The starting design was an antibody Fv modelled against the LTD domain of human prelamin-A/C, a precursor of nuclear lamina proteins. All structures and binding effects described here are computed estimates that only experiments could confirm.

Target sequence: SSFSQHARTSGRVAVEEVDEEGKFVRLRNKSNEDQSMGNWQIKRQNGDDPLLTYRFPPKFTLKAGQVVTIWAAGAGATHSPPTDLVWKAQNTWGCGNSLRTALINSTGEEVAMRKLVR

Starting design: VH: QVQLVQSGAEVKKPGASVKVSCKASGYNIDNYYTHWVRQAPGQGLEWMGRIFDDFGPPKYAPRLQDRVTMTRDTSTSTVYMELSSLRSEDTAVYYCARELFGIHFYWGQGTTVTVSS VL: DVVMTQSPLSLPVTLGQPASISCKSSQSLVTSDGNTLLNWFQQRPGQSPRRLIYEASTRDSGVPDRFSGSGSGTDFTLKISRVEAEDVGVYYCMQSLHLPHTFGQGTRLEIK

Predicted complex (target, then binder):
């Protein structure tokens, strides 16, 4: 069955797409201003699985209007900043019936989310 | 504002059951774990279990799994914890706590349950 | 079950002096992505617990910077650089990687 999706964004950057097969998470800067994202995090909760946390490099900027894709290591993507980042420590973002993804800024605040449920 | 308000104190006899409620306001209970944690007098904290949405069935501490049931009612924004076959050692303050992503922690005020003959 | 062992269990401290609390887990608390799921809670007399530290070293919102957490794997420390009167209470470590989640026995901090 297909996923129902819900998203919320309070800042410049949205969680634009979450791959159902756990290959990637895609973010978009929906604003006309660059966003410094050094040490930001993406947190992933798939049902009752252990919490996953991806951490951005200390220096990373997502330019206005641009997209970045954070690939799991097992997805076979090439690490090519600033458009493609590979999460070397994690083979998959995981899958399941409830996939919750949140973008956390450098002060620990949730600034965007996307929920997939089926 | 996020708030969790628990039901009032209970006095029970051994062998009875107790059902403690945790009414949430300021958020949707389907989007967060609700944990239950208890504390016997003068003792530390014991995690009892957690409930989430229909896709994450309740998980209970193995020591309690035969006696504890957690349910939720989204229409009243309330989570329940029921503990059966009560014993004197179940005398404790019972807390509900909201959590997701290891962040967003908020606690209820606690419910004192006293089990005495 | 993962056993969380705190020491000391009772900690009398003079106002303005540092305090240090140890927590050891019987299993590693590190996730596959390298995150450490160790939490510290404070419970003031008559109150519900309040989280101070998560992910071993990250202060929760509104927590004063005199509180700091450190450690890795199985050995963890909570430090208070200068104890204030409002710090009286019981401090608990808690692991949130393994089910069931488990707490340490608690450390009672008192002003002497």
């Amino acid at each position: 069955s297909s996923f129902s999706q819900h998203a919320r964004t309070s800042g410049r950057v949205a969680v634009e797409e979450v791959d159902e097969e756990g290959k990637f998470v895609r973010l978009r800067n929906k604003s006309n201003e660059d966003q410094s994202m050094g040490n930001w995090q993406i947190k992933r909760q798939n049902g009752d699985d252990p919490l996953l946390t991806y951490r951005f490099p200390p220096k990373f900027t997502l330019k206005a209007g641009q997209v970045v894709t954070i690939w799991a290591a097992g997805a076979g993507a090439t690490h090519s900043p600033p458009t493609d980042l590979v999460w070397k420590a994690q083979n998959t973002w995981g899958c399941g019936n409830s996939l919750r993804t949140a973008l956390i800024n450098s002060t620990g605040e949730e600034v965007a989310m996307r929920k997939l449920v089926r | 504002q996020v708030q969790l308000v628990q039901s009032g104190a209970e006095v029970k006899k051994p062998g009875a059951s107790v059902k403690v409620s945790c009414k949430a306001s300021g958020y949707n209970i389907d989007n967060y774990y609700t944990h239950w944690v208890r504390q016997a007098p003068g003792q530390g904290l014991e995690w009892m279990g957690r409930i989430f949405d229909d896709f994450g069935p309740p998980k209970y501490a193995p020591r309690l799994q035969d006696r504890v049931t957690m349910t939720r009612d989204t229409s009243t924004s309330t989570v329940y914890m029921e503990l059966s076959s009560l014993r004197s050692e179940d005398t404790a303050v019972y807390y509900c706590a909201r959590e997701l992503f290891g962040i967003h922690f908020y606690w209820g005020q606690g419910t004192t349950v006293t089990v005495s003959s | 079950d993962v056993v969380m062992t705190q020491s000391p269990l009772s900690l009398p401290v003079t106002l303005g002096q540092p305090a240090s609390i140890s927590c050891k887990s019987s299993q590693s608390l590190v996730t596959s992505d390298g995150n450490t799921l160790l939490n510290w809670f404070q419970q003031r007399p008559g109150q519900s617990p309040r989280r101070l530290i998560y992910e071993a070293s990250t202060r929760d919102s509104g927590v004063p910077d005199r509180f700091s957490g450190s450690g890795s794997g199985t050995d963890f420390t909570l430090k208070i650089s200068r104890v204030e009167a409002e710090d009286v209470g019981v401090y608990y470590c808690m692991q949130s990687l393994h089910l069931p989640h488990t707490f340490g026995q608690g450390t009672r901090l008192e002003i002497k």

Residues are numbered sequentially along each chain, and the binder's are marked heavy or light. Heavy F101 in CDR-H3 lay across the target's strands, among K43, Q45, R100 and A102. Heavy CDR-H1 and CDR-H2 gathered around target R100 and reached the target loop carrying G47 and D48. Light CDR-L1 met target T53, R55, W87 and Q90, while light E55 paired with target K43.

## Round 1: heavy F55Y

Heavy F55Y was predicted to weaken binding greatly. The phenylalanine in CDR-H2 had rested against target N97, S98, V117 and R118. Tyrosine adds only a hydroxyl, yet the variant could not be placed reliably on the target, so its contacts offered no explanation. The starting design remained the running best.

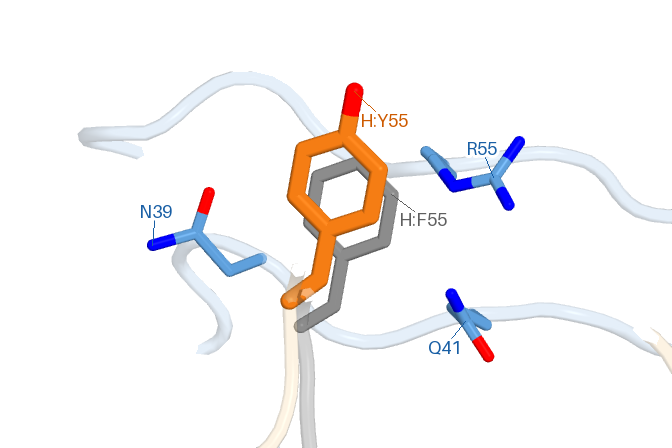
Heavy F55Y with the old binder laid onto the new pose, showing the old side chain in gray, the new one in orange and target N39, Q41 and R55 in blue. The close-ups each come from a single predicted structure, whose polar contacts are dashed; the text goes by what most predictions agree on, which may be fewer bonds.

## Round 2: heavy N31D

The mutation heavy N31D was predicted to be helpful. In CDR-H1, the asparagine had hydrogen bonded to target R100 and K115, and aspartate turned those contacts into salt bridges. It has nearly the same shape but carries a negative charge, which probably suited this basic patch. Heavy I103 also settled against target K43. This variant became the running best.

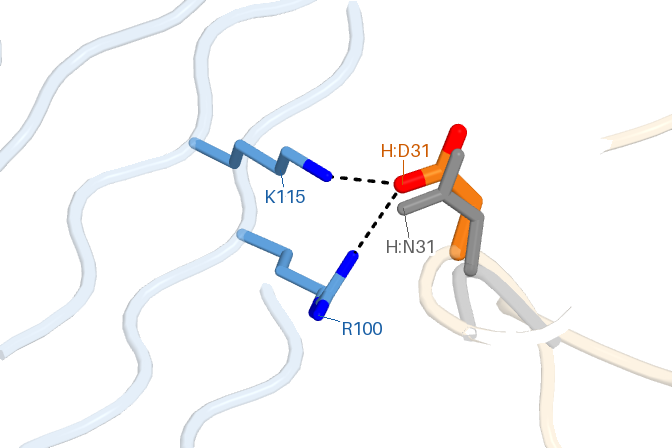
Heavy N31D beside target R100 and K115.

## Round 3: heavy Y33K and light L97Y

Together, heavy Y33K and light L97Y were predicted to be harmless, leaving binding about the same. Heavy Y33 had leaned on target Q45 and hydrogen bonded to the backbone of target G47, whereas lysine only grazed Q45. Meanwhile, tyrosine at light 97 made fuller contact with target P50 than leucine had. A loss and a gain may have cancelled, though contacts shifted elsewhere too. Neither mutation was kept.

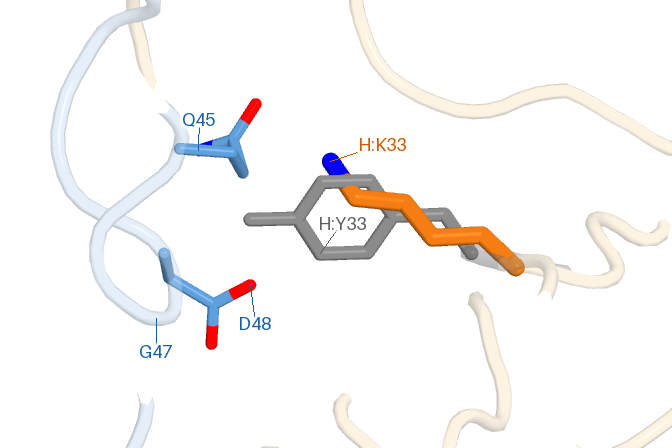
Heavy Y33K with target Q45, G47 and D48.

## Round 4: heavy L100V

Heavy L100V was predicted to be harmful. The leucine in CDR-H3 had packed against target Q45, but the shorter valine lost that contact and merely brushed target E110. Next door, heavy F101 lost touch with target R44. New polar contacts elsewhere apparently did not make up for the missing packing, and leucine stayed.

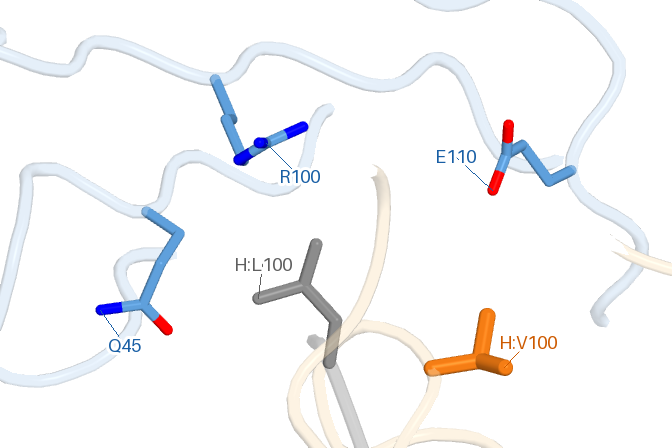
Heavy L100V among target Q45, R100 and E110.

## Round 5: light E55A

With light E55A, binding was predicted to weaken sharply. This CDR-L2 glutamate had formed salt bridges with target K43 and R55, and without it no dependable binding mode emerged. Alanine has neither the charge nor the reach for those bridges, which may have anchored the light chain. The mutation was dropped.

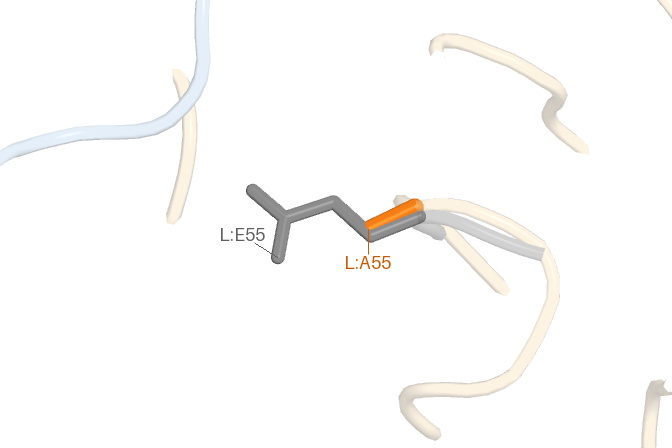
Light E55A with the old binder laid onto the new pose and no target residue near enough to draw.

## Round 6: heavy I103V and light S96E

Pairing heavy I103V with light S96E was predicted to be very harmful. Heavy I103 had sat against target K43 and I104, while light S96 had no consistent partner on the target. The variant's placement was too uncertain to interpret. Trimming the isoleucine could have cost packing, or the glutamate could have disturbed CDR-L3, but the effects could not be separated. The running best stood.

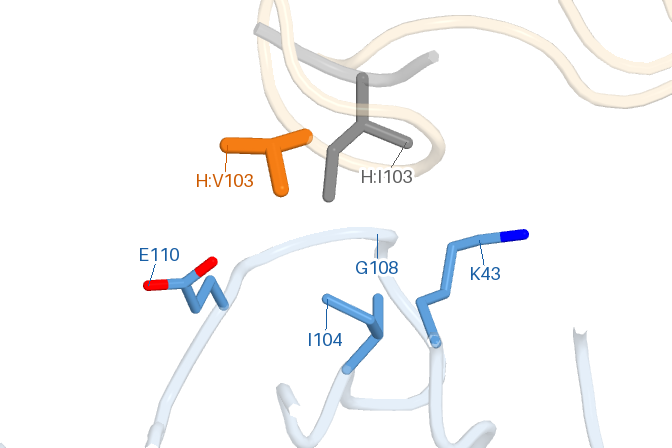
Heavy I103V near target K43, I104, G108 and E110.

## Round 7: heavy L100Y

Heavy L100Y was predicted to weaken binding slightly. Tyrosine gave up leucine's contact with target Q45, instead hydrogen bonding to target R8 and lying against A102 and E110. Other contacts disappeared, including heavy F101 with target R44 and heavy I103 with target K43. The ring seemed to recover only part of what it cost, so leucine was retained.

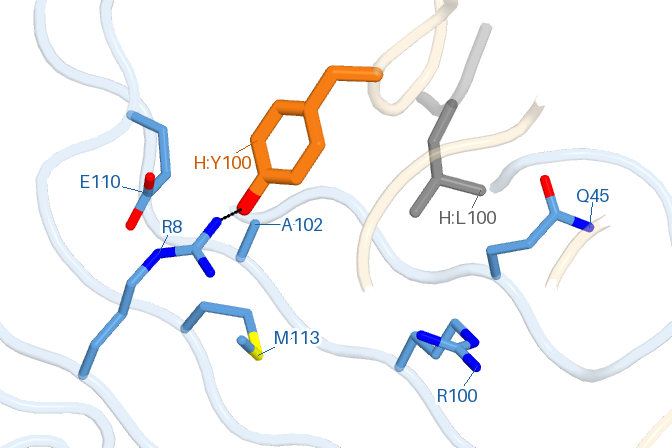
Heavy L100Y with target R8, Q45, R100, A102, E110 and M113.

## Round 8: heavy F55Y and heavy G56L

The combination of heavy F55Y and heavy G56L was predicted to strengthen binding. Tyrosine covered target V117 and R118, as phenylalanine had in the running best. Leucine reached target G47, where the binder's glycine had made no lasting contact, although heavy D31 lost its bridge to target R100. The added packing was a plausible source of the gain, but this round alone could not assign credit. Both mutations were carried forward.

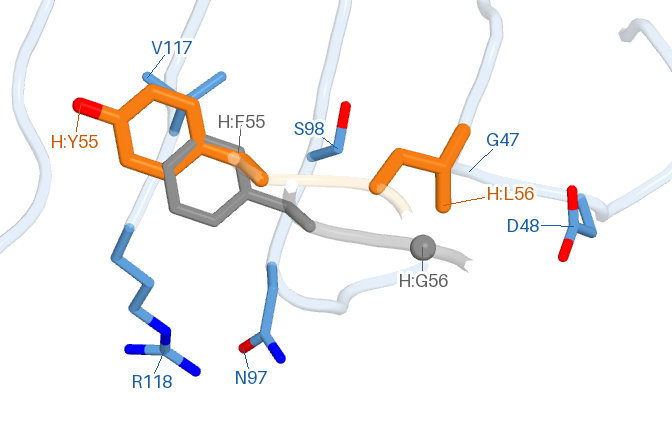
Heavy F55Y and heavy G56L with target G47, D48, N97, S98, V117 and R118.

## Round 9: heavy R50P

Heavy R50P was predicted to be mildly harmful. The arginine had formed a salt bridge with target D48, and proline offered nothing in its place. Heavy Y33, heavy L56 and heavy K59 all picked up contacts with that aspartate, which may have cushioned the loss. The running best kept its arginine.

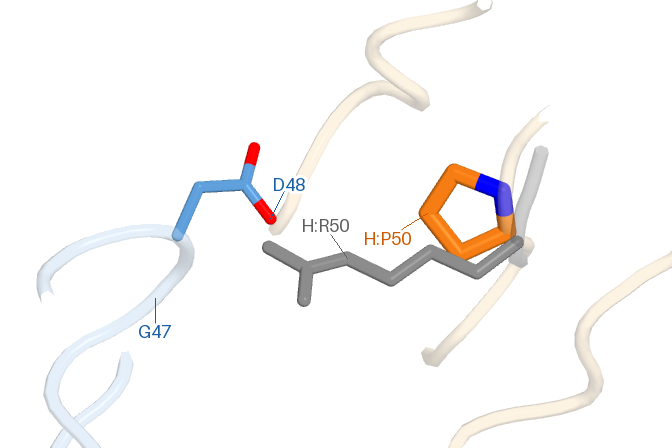
Heavy R50P near target G47 and D48.

## Round 10: heavy F52D and heavy I103Q

Heavy F52D with heavy I103Q was predicted to be harmful, though with some doubt. At heavy 52, packing against target R100 gave way to a salt bridge with it. At heavy 103, glutamine only skimmed target K43 and G108, where isoleucine had fitted against K43 and I104. Heavy L100 also left target Q45. Lost nonpolar contact may have outweighed the new charge pairing, and neither mutation was adopted.

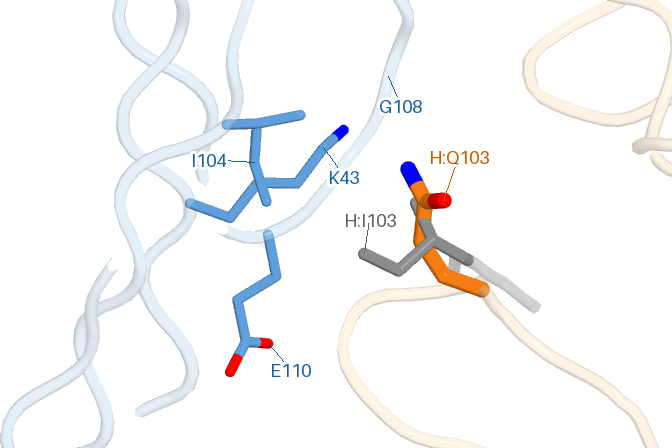
Heavy I103Q beside target K43, I104, G108 and E110.

## Round 11: heavy L56K and light S32M

Introducing heavy L56K and light S32M was predicted to weaken binding severely. Heavy L56 had touched target G47, and light S32 had hydrogen bonded to target Q90. The mutations put a charge at the first site and removed the hydroxyl at the second. Either might have mattered, but no trustworthy complex was available to show how. Both were set aside.

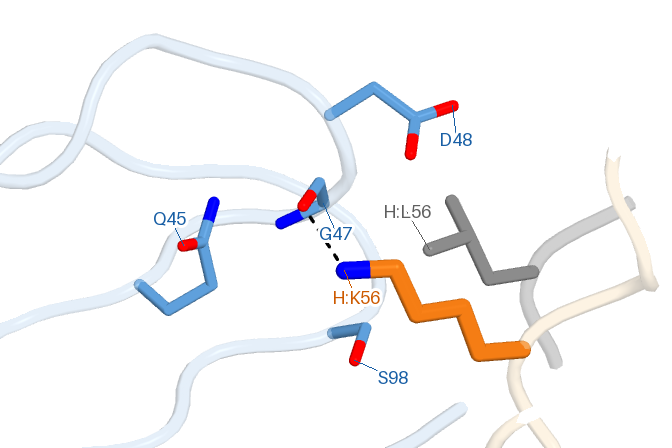
Heavy L56K with target Q45, G47, D48 and S98.

## Round 12: heavy D53Q and light S32L

Heavy D53Q plus light S32L was predicted to be strongly harmful. Glutamine exchanged the salt bridge to target R100 for a hydrogen bond to target S98. Leucine lost the serine's bond to target Q90 and scarcely reached target A89. Heavy Y55 also slipped off target V117 and R118. Either mutation could have driven the decline, and the running best was unchanged.

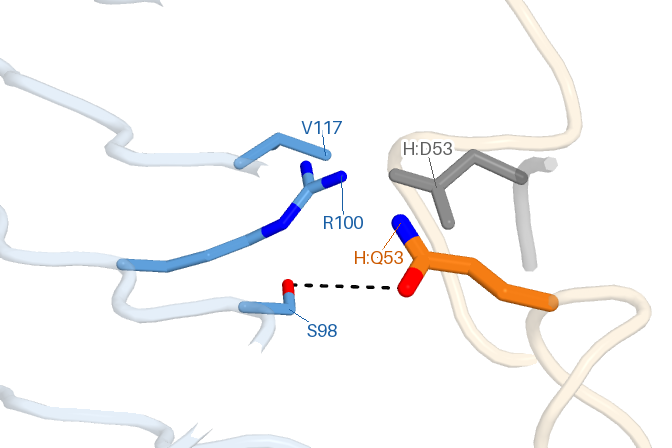
Heavy D53Q among target S98, R100 and V117.

## Round 13: heavy Y55F

The reversion heavy Y55F was predicted to be harmless, with no clear gain. Either ring lay against target V117 and R118, so the hydroxyl appeared dispensable. This pointed to heavy G56L as the useful mutation in round 8, although the contacts did not explain why tyrosine had fared so poorly in round 1. Tyrosine remained in the running best.

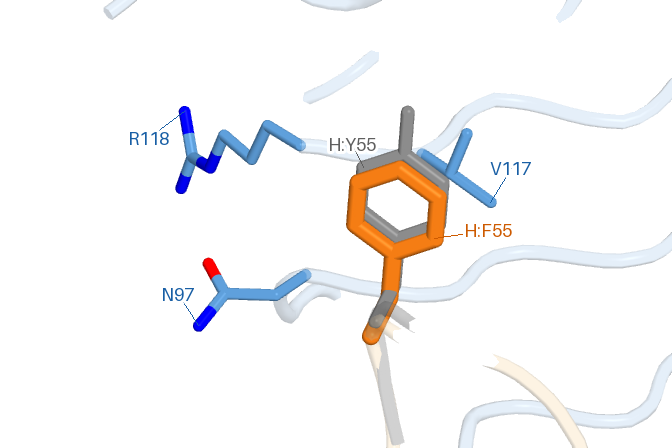
Heavy Y55F beside target N97, V117 and R118.

## Round 14: light E55Y

Light E55Y was predicted to weaken binding by a large margin. Tyrosine hydrogen bonded to target K43 and packed against K43 and L51, but the salt bridges to target K43 and R55 were gone, and heavy-chain contacts around target R100 rearranged. Since a small and a large neutral residue both fared badly here, the negative charge was probably what counted. Glutamate was kept.

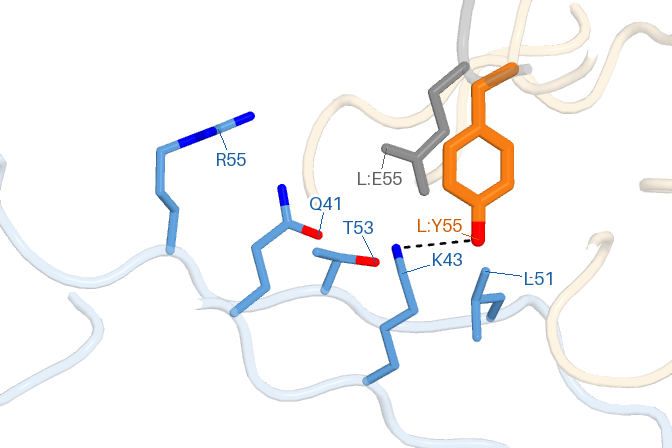
Light E55Y with target Q41, K43, L51, T53 and R55.

## Round 15: heavy F52I

Heavy F52I was predicted to be helpful. Isoleucine rested against target R100 just as phenylalanine had, and heavy Y32 gained a hydrogen bond to target R8. The smaller side chain may have let the neighbouring loops settle better while preserving nonpolar contact with the arginine. This variant became the running best.

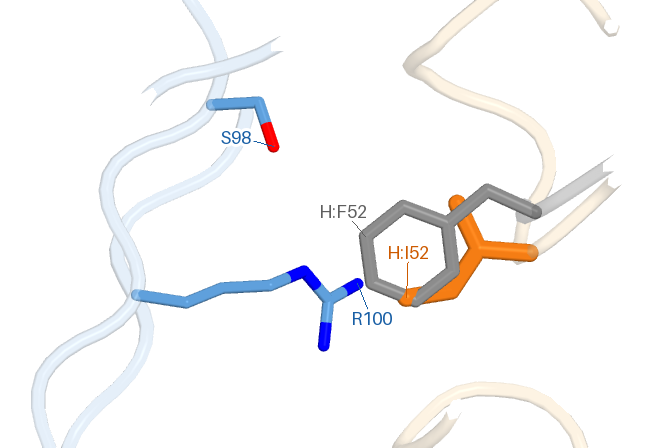
Heavy F52I next to target S98 and R100.

## The resulting design

The best design overall carried heavy N31D, F52I, F55Y and G56L, and was predicted to bind far more strongly than the start.

Final design: VH: QVQLVQSGAEVKKPGASVKVSCKASGYNIDDYYTHWVRQAPGQGLEWMGRIIDDYLPPKYAPRLQDRVTMTRDTSTSTVYMELSSLRSEDTAVYYCARELFGIHFYWGQGTTVTVSS VL: DVVMTQSPLSLPVTLGQPASISCKSSQSLVTSDGNTLLNWFQQRPGQSPRRLIYEASTRDSGVPDRFSGSGSGTDFTLKISRVEAEDVGVYYCMQSLHLPHTFGQGTRLEIK

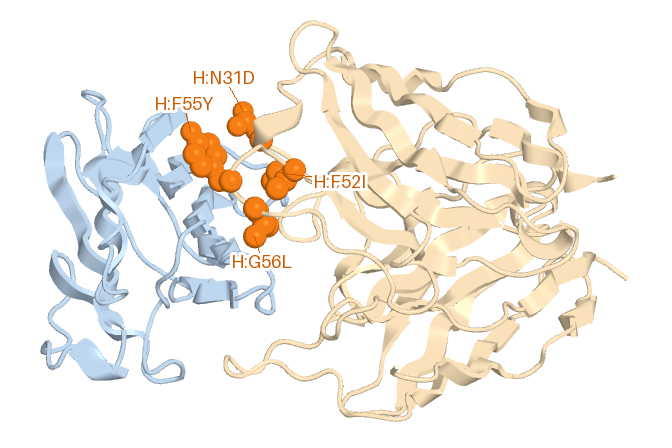
The whole final complex, with the target in pale blue, the binder in pale orange and the side chains that differ from the start as orange spheres.

## What the target wanted from a binder

The predictions favored acidic side chains facing the target's basic strands: glutamate at light 55 for target K43 and R55, and aspartate at heavy 31, which finally paired with target R8 and K115. Heavy D53 against target R100 and light S32 against target Q90 also looked worth keeping, though they were changed only in pairs of mutations. The target's acidic D48 modestly favored arginine at heavy 50.

For packing, the predictions preferred medium-sized aliphatic residues: isoleucine at heavy 52, leucine at heavy 56 and heavy 100 and, less certainly, isoleucine at heavy 103. With heavy L56 present, either phenylalanine or tyrosine served at heavy 55. Heavy F101, light D33 and light N35 made broad contact in both the starting and final models but were never varied.

The changes to avoid were neutralizing light 55, shrinking or enlarging heavy 100 and, more tentatively, putting bulky nonpolar residues at light 32 or polar ones at heavy 56 and heavy 103.